Client: What is the target, and where is the site?

Consultant: It is an RDD family protein from Planococcus, possibly just one domain of it. The site is mostly helical, mixing hydrophobic patches with polar and charged side chains.

Client: The target sequence is: MHDLTKKRAKAAVVDSVISTAVPLALEPLLRKKIKNEAFLQVAAPTLVFWGLEYVQLRLQGQTLGQKAFGIKVESEDGNELTDSQILKRVLHRDTISPLAYLRDREKYADAKGEKFPHDAYAHTVVKEQ

The starting binder, a nanobody, is: QVQLVESGGGLVQAGGSLRLSCAVSGRSISLYNMGWFRQAPGKEREFVATIGRPFGITLYADSVKGRFTISRDTAKNMVFLQMNSLKIEDTALYYCAVGLSFGAEGLFAEEQYFYWGQGTQVTVSS

Modelled complex:
């Protein structure tokens, strides 16, 4: 497995920990309004994860986890990431991308971790800083 | 702290079936990504199947798709791998693993998984 692919996976772990911690810290307040346990344990952290990723990519092109491991999401054309690119990337990542990766592992391994299927779909690339 | 215990491995003839189980202690498995990996002698550990935390979405390696089924029982806090139509090349040490990542980035990558079981041996004979 290429070093960049490992860094992407590790960054996702850090971001997931952060996104889980936020609803846990707010749990007493959230439970006053939300009583569905599945929502509190699964949906709330997921929504926080997606929201934080959007904001962080929009502002800096990298999440906190990505910054910690020295990687960044860039547009293929060198311009700033657009809202459309971020949305396309996130939606594809959490639906089609893992299946597409497994179906054509050689293609995405040849990209050395710079392009997963969701990067190709959104015309983005992950680079080391 | 999460602890994982695999069971259900053994010797089986080609074409046969086995069901692997992974008992998880600690918090509910619905909070985690749960994966099965395997390692044949002299080979790298490879992804087999995962069931993901956001919505219970299942993913399978192409080599096992249509033959293996991952499932979970949240009431018993267990994860299962039903293995049908077993082949000699399925012979490996099978590991249950637990991860915390949201999203699908690298769900098949072993770096996404923090806690691993000891493994259960599956041997398929001709």
């Amino acid at each position: 497995m290429h070093d960049l692919t490992k860094k992407r996976a590790k960054a996702a772990v850090v971001d997931s920990v952060i996104s889980t911690a936020v609803p846990l810290a707010l749990e007493p307040l959230l439970r006053k309004k939300i009583k569905n346990e599945a929502f509190l344990q699964v949906a709330a952290p997921t929504l926080v994860f997606w929201g934080l990723e959007y904001v962080q990519l929009r502002l800096q092109g990298q999440t906190l986890g990505q910054k910690a491991f020295g990687i960044k999401v860039e547009s293929e054309d060198g311009n700033e990431l657009t809202d459309s690119q971020i949305l396309k990337r996130v939606l594809h990542r959490d639906t089609i991308s893992p299946l597409a990766y497994l179906r054509d592992r050689e293609k995405y391994a040849d990209a050395k971790g710079e392009k997963f299927p969701h990067d190709a779909y959104a015309h983005t690339v992950v680079k080391e800083q | 702290q999460v602890q994982l215990v695999e069971s259900g491995g053994g010797l089986v003839q080609a074409g046969g079936s086995l069901r692997l189980s992974c008992a998880v202690s600690g918090r509910s498995i619905s909070l985690y990504n749960m994966g099965w990996f395997r390692q044949a002698p002299g080979k790298e550990r490879e992804f087999v199947a995962t069931i993901g935390r956001p919505f219970g979405i299942t993913l399978y390696a192409d080599s096992v798709k249509g033959r293996f089924t991952i499932s979970r029982d949240t009431a018993k806090n267990m994860v299962f791998l039903q293995m049908n139509s077993l082949k000699i090349e399925d012979t490996a040490l099978y590991y249950c693993a637990v991860g915390l990542s949201f999203g699908a980035e690298g769900l098949f990558a072993e770096e996404q998984y923090f806690y691993w079981g000891q493994g259960t041996q599956v041997t398929v004979s001709s």

Numbering runs sequentially along each chain, with no antibody scheme. How firm is the evidence?

Consultant: All structures and effects here are model predictions, untested by experiment. The starting binder has no reliably modelled position on the target. Each variant is compared with the working design, the best so far.

Client: What does p.Glu105Gln do in the binder's CDR3 loop?

Consultant: It is predicted to bind more weakly. The mutation removes a negative charge, but neither version docks convincingly, so contacts cannot explain the result.

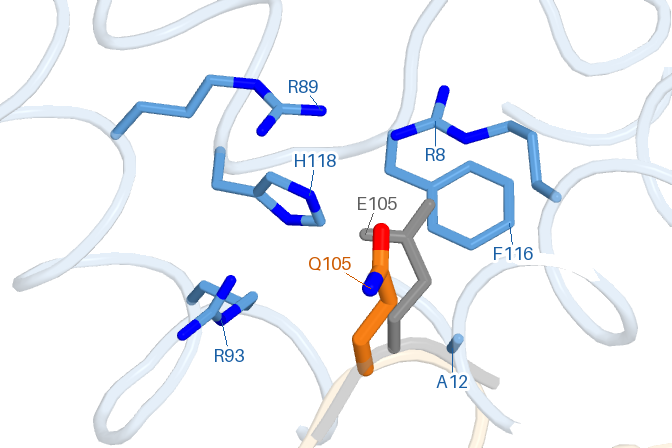
The p.Glu105Gln site near target Arg8, Arg93 and Phe116, with the old side chain gray, the new one orange and target residues blue. These views use one predicted model apiece and draw its polar contacts as dashes; some don't hold up in repeat predictions, and the text doesn't count them.

Client: And p.Ser101Gly/p.Gln112Met, both in CDR3?

Consultant: Predicted binding is weaker. Glycine adds flexibility and methionine replaces a polar amide, but the binder's placement stays uncertain and neither can be blamed alone.

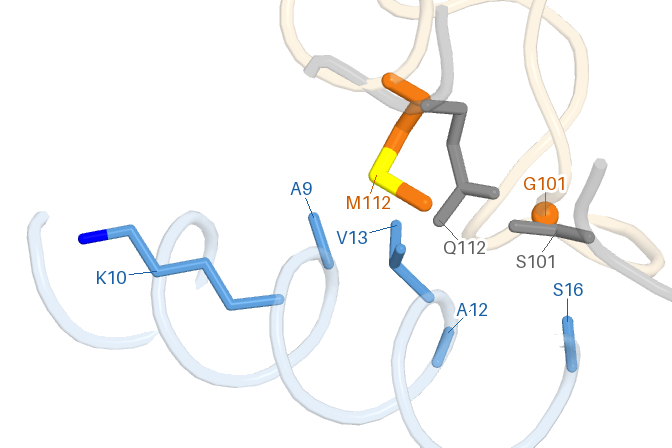
The p.Ser101Gly/p.Gln112Met sites with target Ala9, Val13 and Ser16.

Client: What about p.Ser101Gly/p.Phe108Ile?

Consultant: That pair is predicted to be harmful, again without a dependable pose. Glycine at 101 is shared with the previous variant, though neither isolates it. The starting sequence remains the working design.

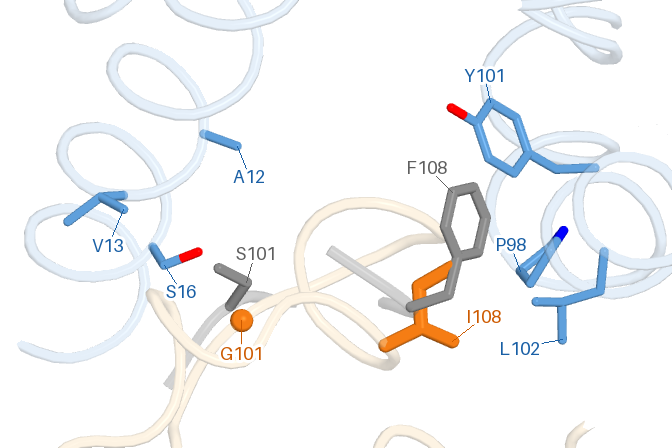
The p.Ser101Gly/p.Phe108Ile sites with target Ser16, Pro98, Tyr101 and Leu102.

Client: What happens with p.Gly106Phe/p.Phe108Tyr?

Consultant: It is predicted to bind more tightly, and a defined pose emerges. In CDR3, Phe106 rests against target Arg8, Ala9, Ala12 and Phe116, while Tyr108 lies against target Pro98, Tyr101 and Leu102. The rings plausibly anchor the loop on separate patches, although their contributions cannot be separated. Both enter the working design.

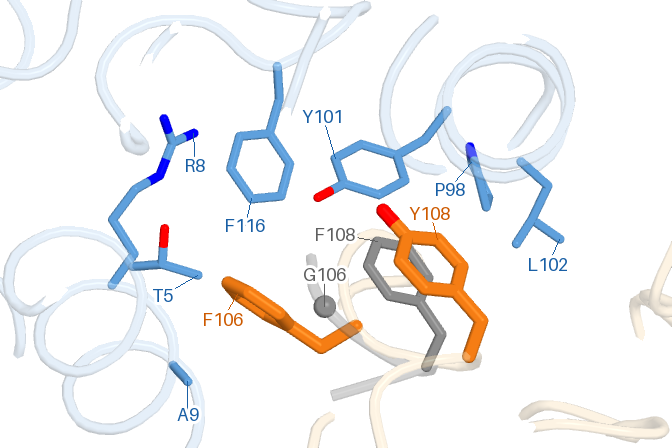
The p.Gly106Phe/p.Phe108Tyr sites with target Arg8, Ala9, Pro98, Tyr101, Leu102 and Phe116.

Client: How does p.Leu100Pro/p.Glu110Ala fare, also in CDR3?

Consultant: Predicted binding is stronger, and both are kept. Position 100 only grazes target Ser16 before and after, and 110 has no lasting contact either way. Elsewhere, binder Ser30 gains a hydrogen bond to the backbone of target Gln41, and binder Leu31 trades Gln41 for Leu24, while binder Phe102 loses a backbone bond to Ser16. Proline may shape the loop, but direct contacts do not explain the gain.

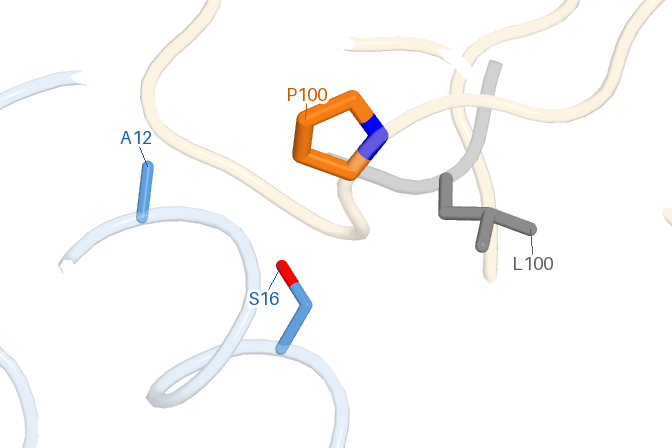
The p.Leu100Pro site with target Ala12 and Ser16.

Client: And p.Gly103Ser, in the same loop?

Consultant: It is predicted to destabilize the complex. Glycine's backbone hydrogen bonds to target Asp94; serine instead bonds to Arg93 and touches Phe49. Binder Ser101 also loses its backbone bond to target Ser16. Perhaps the loop needs glycine's freedom here, so Gly103 stays.

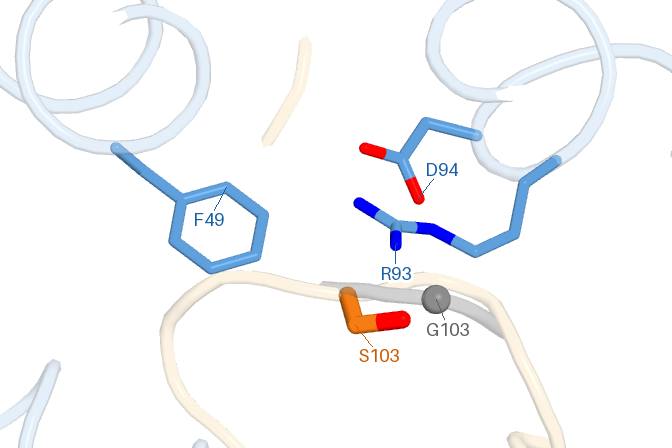
The p.Gly103Ser site with target Phe49, Arg93 and Asp94.

Client: What does p.Ala109Leu do?

Consultant: It is predicted to bind much more tightly and joins the working design. This CDR3 alanine makes no persistent contact, whereas leucine reaches target Met1. Binder Ile57, Leu59 and Pro100 also gain contacts with target Leu99, Leu102 and Val13, respectively. Wider hydrophobic contact may outweigh the loss of binder Gly103's bond to Asp94 and binder Glu105's salt bridge to Arg8.

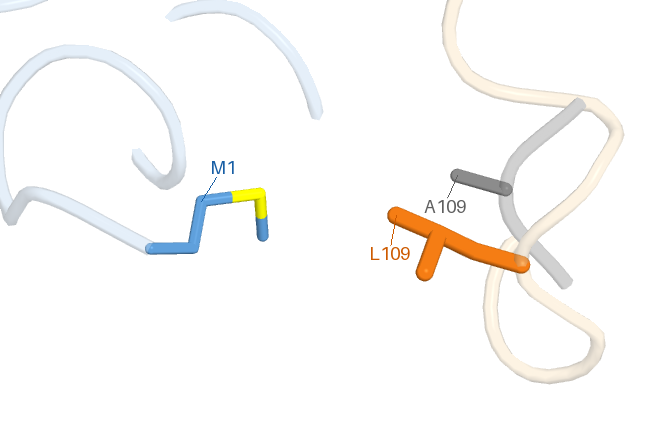
The p.Ala109Leu site with target Met1.

Client: What about p.Leu31Val/p.Phe114Leu?

Consultant: Predicted binding is far weaker, so neither is kept. In CDR1, Leu31 spans target Pro23, Leu24 and Pro45, but valine retains only Pro45. In CDR3, Phe114 covers target Val13 and Val17, while leucine merely brushes Ser16 and Thr20. Both smaller side chains appear to leave hydrophobic surface uncovered.

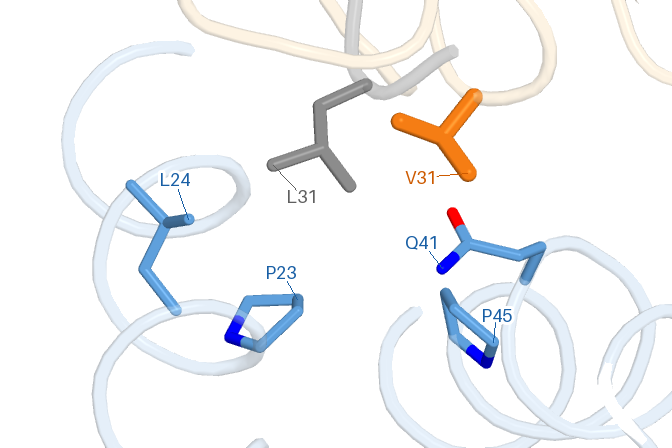
The p.Leu31Val site with target Pro23, Leu24, Gln41 and Pro45.

Client: And p.Ser101Asn/p.Tyr108Asp?

Consultant: The pair is predicted to be very harmful. Asn101 keeps serine's contacts and adds hydrogen bonds to target Ser16, Ser19 and Thr20. Asp108 still touches target Leu102 and turns tyrosine's packing against Arg105 into a salt bridge. The contacts alone do not explain the drop; burying polar groups may cost more than the new bonds repay. The working design stands.

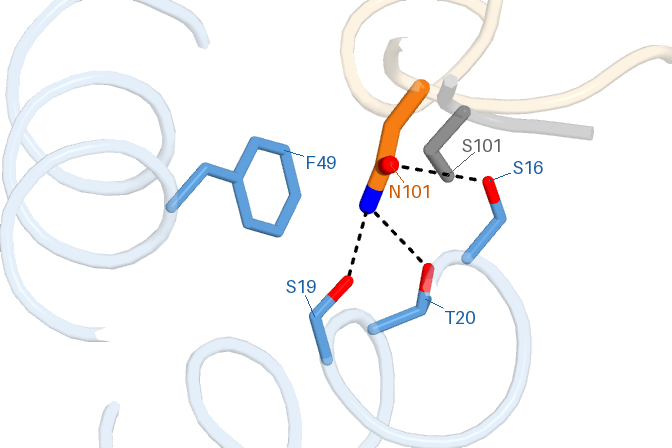
The p.Ser101Asn site with target Ser16, Ser19, Thr20 and Phe49.

Client: How does p.Ser101Tyr/p.Phe102Ser compare?

Consultant: It is predicted to bind much more weakly and is dropped. Tyr101 exchanges serine's backbone bond to target Ser16 for one to Ser19, and also bonds to Asp94. Binder Phe102 nestles among target Ala12, Asp15, Ser16, Ser19 and Phe49, whereas serine touches only Ser16. A ring one position earlier seems unable to fill the vacated space.

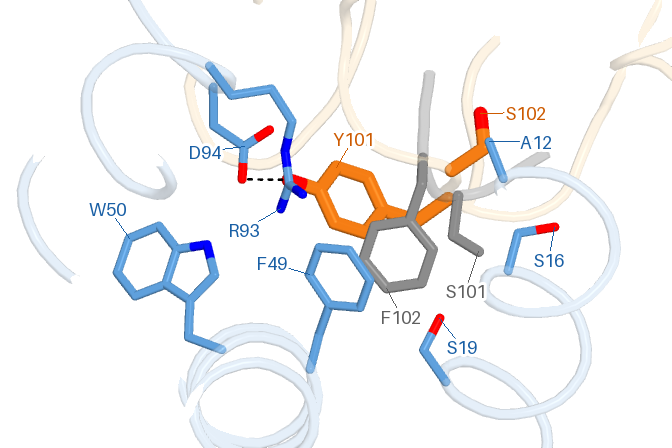
The p.Ser101Tyr/p.Phe102Ser sites with target Ala12, Ser16, Ser19, Phe49 and Asp94.

Client: What happens with p.Phe102Pro/p.Phe106Gly?

Consultant: It is predicted to destabilize the complex severely, so both phenylalanines stay. Pro102 meets only target Thr46 and Phe49, losing the backbone bond to Ser16. Gly106 hardly reaches target Phe116, whereas the ring also covers Thr5, Arg8 and Ala9. The binder shifts, consistent with lost anchoring, and its Ser30 lets go of target Gln41.

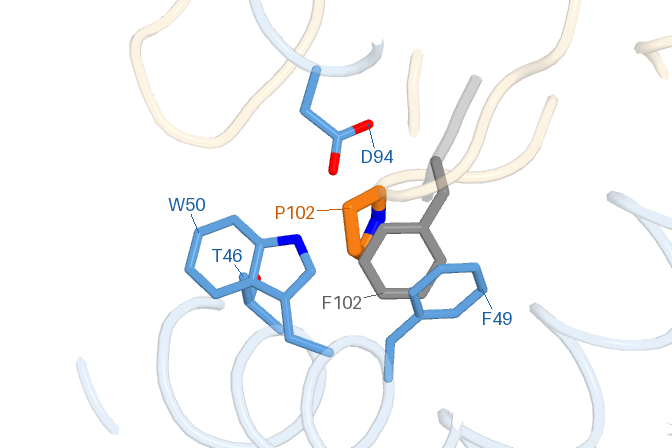
The p.Phe102Pro site with target Thr46, Phe49, Trp50 and Asp94, the old binder overlaid on the new pose.

Client: And p.Pro54Phe, in CDR2?

Consultant: Predicted binding is much weaker. Proline sits against target Thr46 and Asp94; phenylalanine keeps Asp94 but swaps Thr46 for Trp50. The binder moves, and CDR1 loses contact with target Gln41 and Leu24. The ring may be too bulky, or the loop may need proline's rigidity. Pro54 stays.

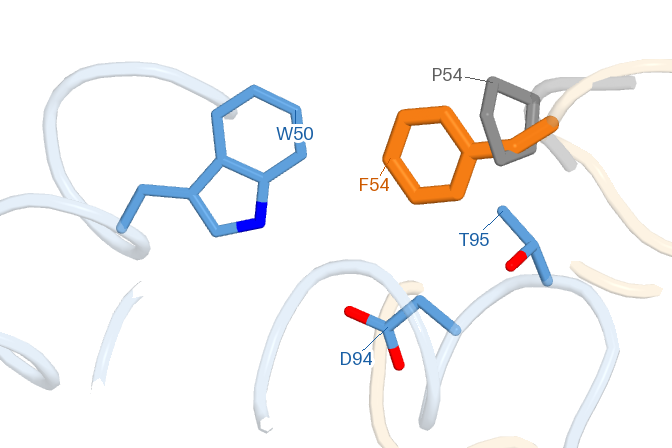
The p.Pro54Phe site with target Trp50, Asp94 and Thr95, the old binder overlaid on the new pose.

Client: What about p.Glu105Leu/p.Tyr108Glu?

Consultant: That is predicted to be strongly harmful and is discarded. Leu105 keeps glutamate's contacts with target Tyr101 and Phe116 and adds His118. Glu108 gives up tyrosine's hold on target Leu102 and Arg105, only skimming Tyr101, and binder Ser30 loses Gln41. As with aspartate, an acid may be a poor substitute for this ring, though neither is tried alone.

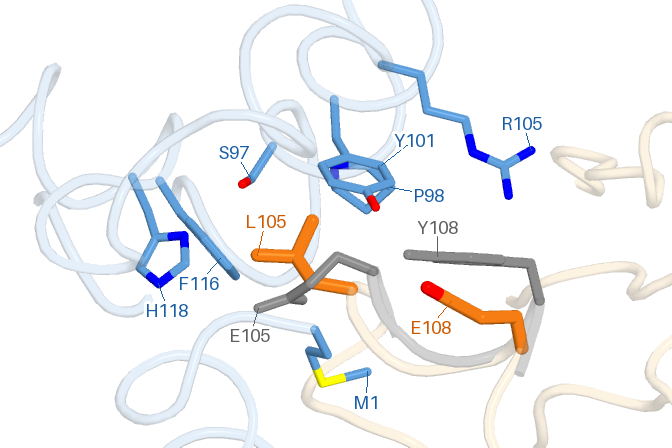
The p.Glu105Leu/p.Tyr108Glu sites with target Tyr101, Arg105, Phe116 and His118.

Client: And p.Phe102Pro/p.Gln112Leu?

Consultant: It is predicted to bind far more weakly, leaving the working design unchanged. Pro102 touches only target Ser16 and has no backbone NH to donate. Leu112 forfeits glutamine's hydrogen bond to the backbone of target Ala9 and makes just glancing contact with Ala9 and Val13. Losing the Phe102 ring is again a likely contributor.

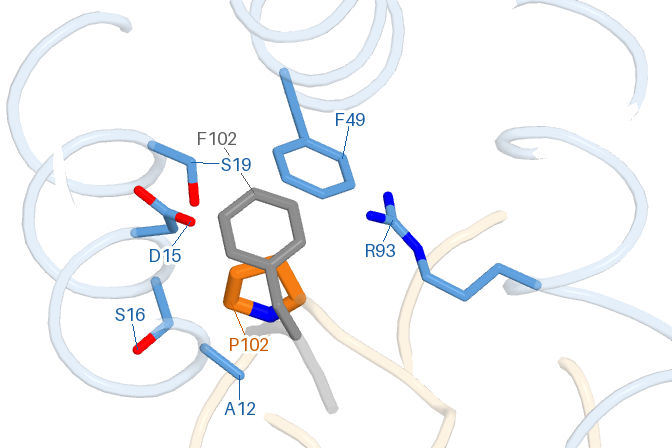
The p.Phe102Pro site with target Ala12, Asp15, Ser16, Ser19 and Phe49.

Client: What does p.Leu59Ile/p.Gln112Met do?

Consultant: The pair is predicted to stabilize the complex and is kept. In CDR2, Ile59 retains target Leu99 and Leu102 but loses Pro98. Met112 replaces the hydrogen bond with packing against target Ala9 and Val13, which may suit its flexible, nonpolar chain. Its earlier, unfavorable appearance comes with Gly101 and no settled pose, so its own effect is unresolved. Binder Leu109 loses Met1, suggesting that contact is not the whole explanation for leucine's benefit.

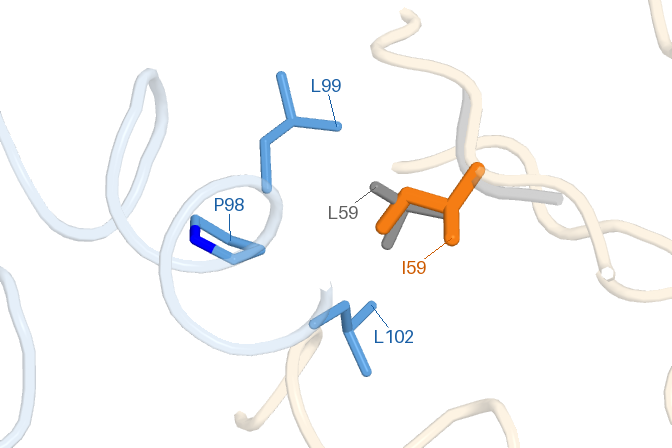
The p.Leu59Ile site with target Pro98, Leu99 and Leu102.

Client: Which design is best overall?

Consultant: This one, carrying p.Leu59Ile/p.Leu100Pro/p.Gly106Phe/p.Phe108Tyr/p.Ala109Leu/p.Glu110Ala/p.Gln112Met. It has a confidently modelled interface and is predicted to bind far more tightly than the start.

Its sequence is: QVQLVESGGGLVQAGGSLRLSCAVSGRSISLYNMGWFRQAPGKEREFVATIGRPFGITIYADSVKGRFTISRDTAKNMVFLQMNSLKIEDTALYYCAVGPSFGAEFLYLAEMYFYWGQGTQVTVSS

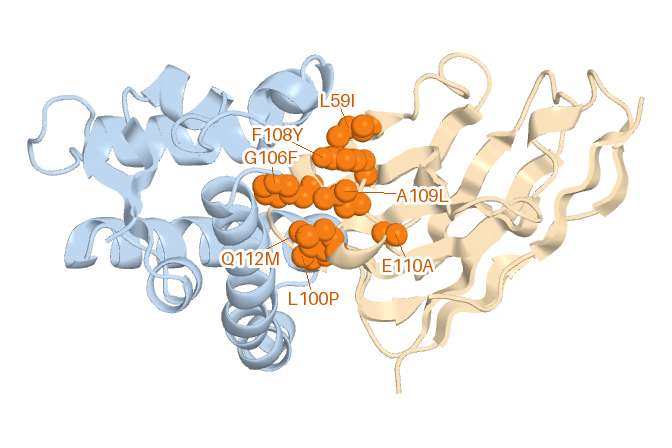
The whole final complex, with the target pale blue, the binder pale orange and side chains that differ from the start as orange spheres.

Client: So what does this target want from a binder?

Consultant: The predictions favor an aromatic CDR3: binder Phe102 between the target's Ser16 helix and Phe49, Phe106 against Arg8, Ala9 and Phe116, Tyr108 against Leu102 and Arg105, and Phe114 on Val13. Around these they favor nonpolar side chains: Leu31 over target Pro23, Leu24 and Pro45, Ile57 and Ile59 by Leu99, Met112 by Ala9 and Val13, and leucine at 109. Binder Pro54, Ser101 and Gly103 are best left compact, with backbone hydrogen bonds from 101 and 102 to target Ser16.

They disfavor shrinking the hydrophobic anchors, putting an acid at 108 or a bulky ring at 54, and trading nonpolar coverage for extra polar bonds. Much of this rests on paired mutations, so the overall pattern is firmer than any one residue's share.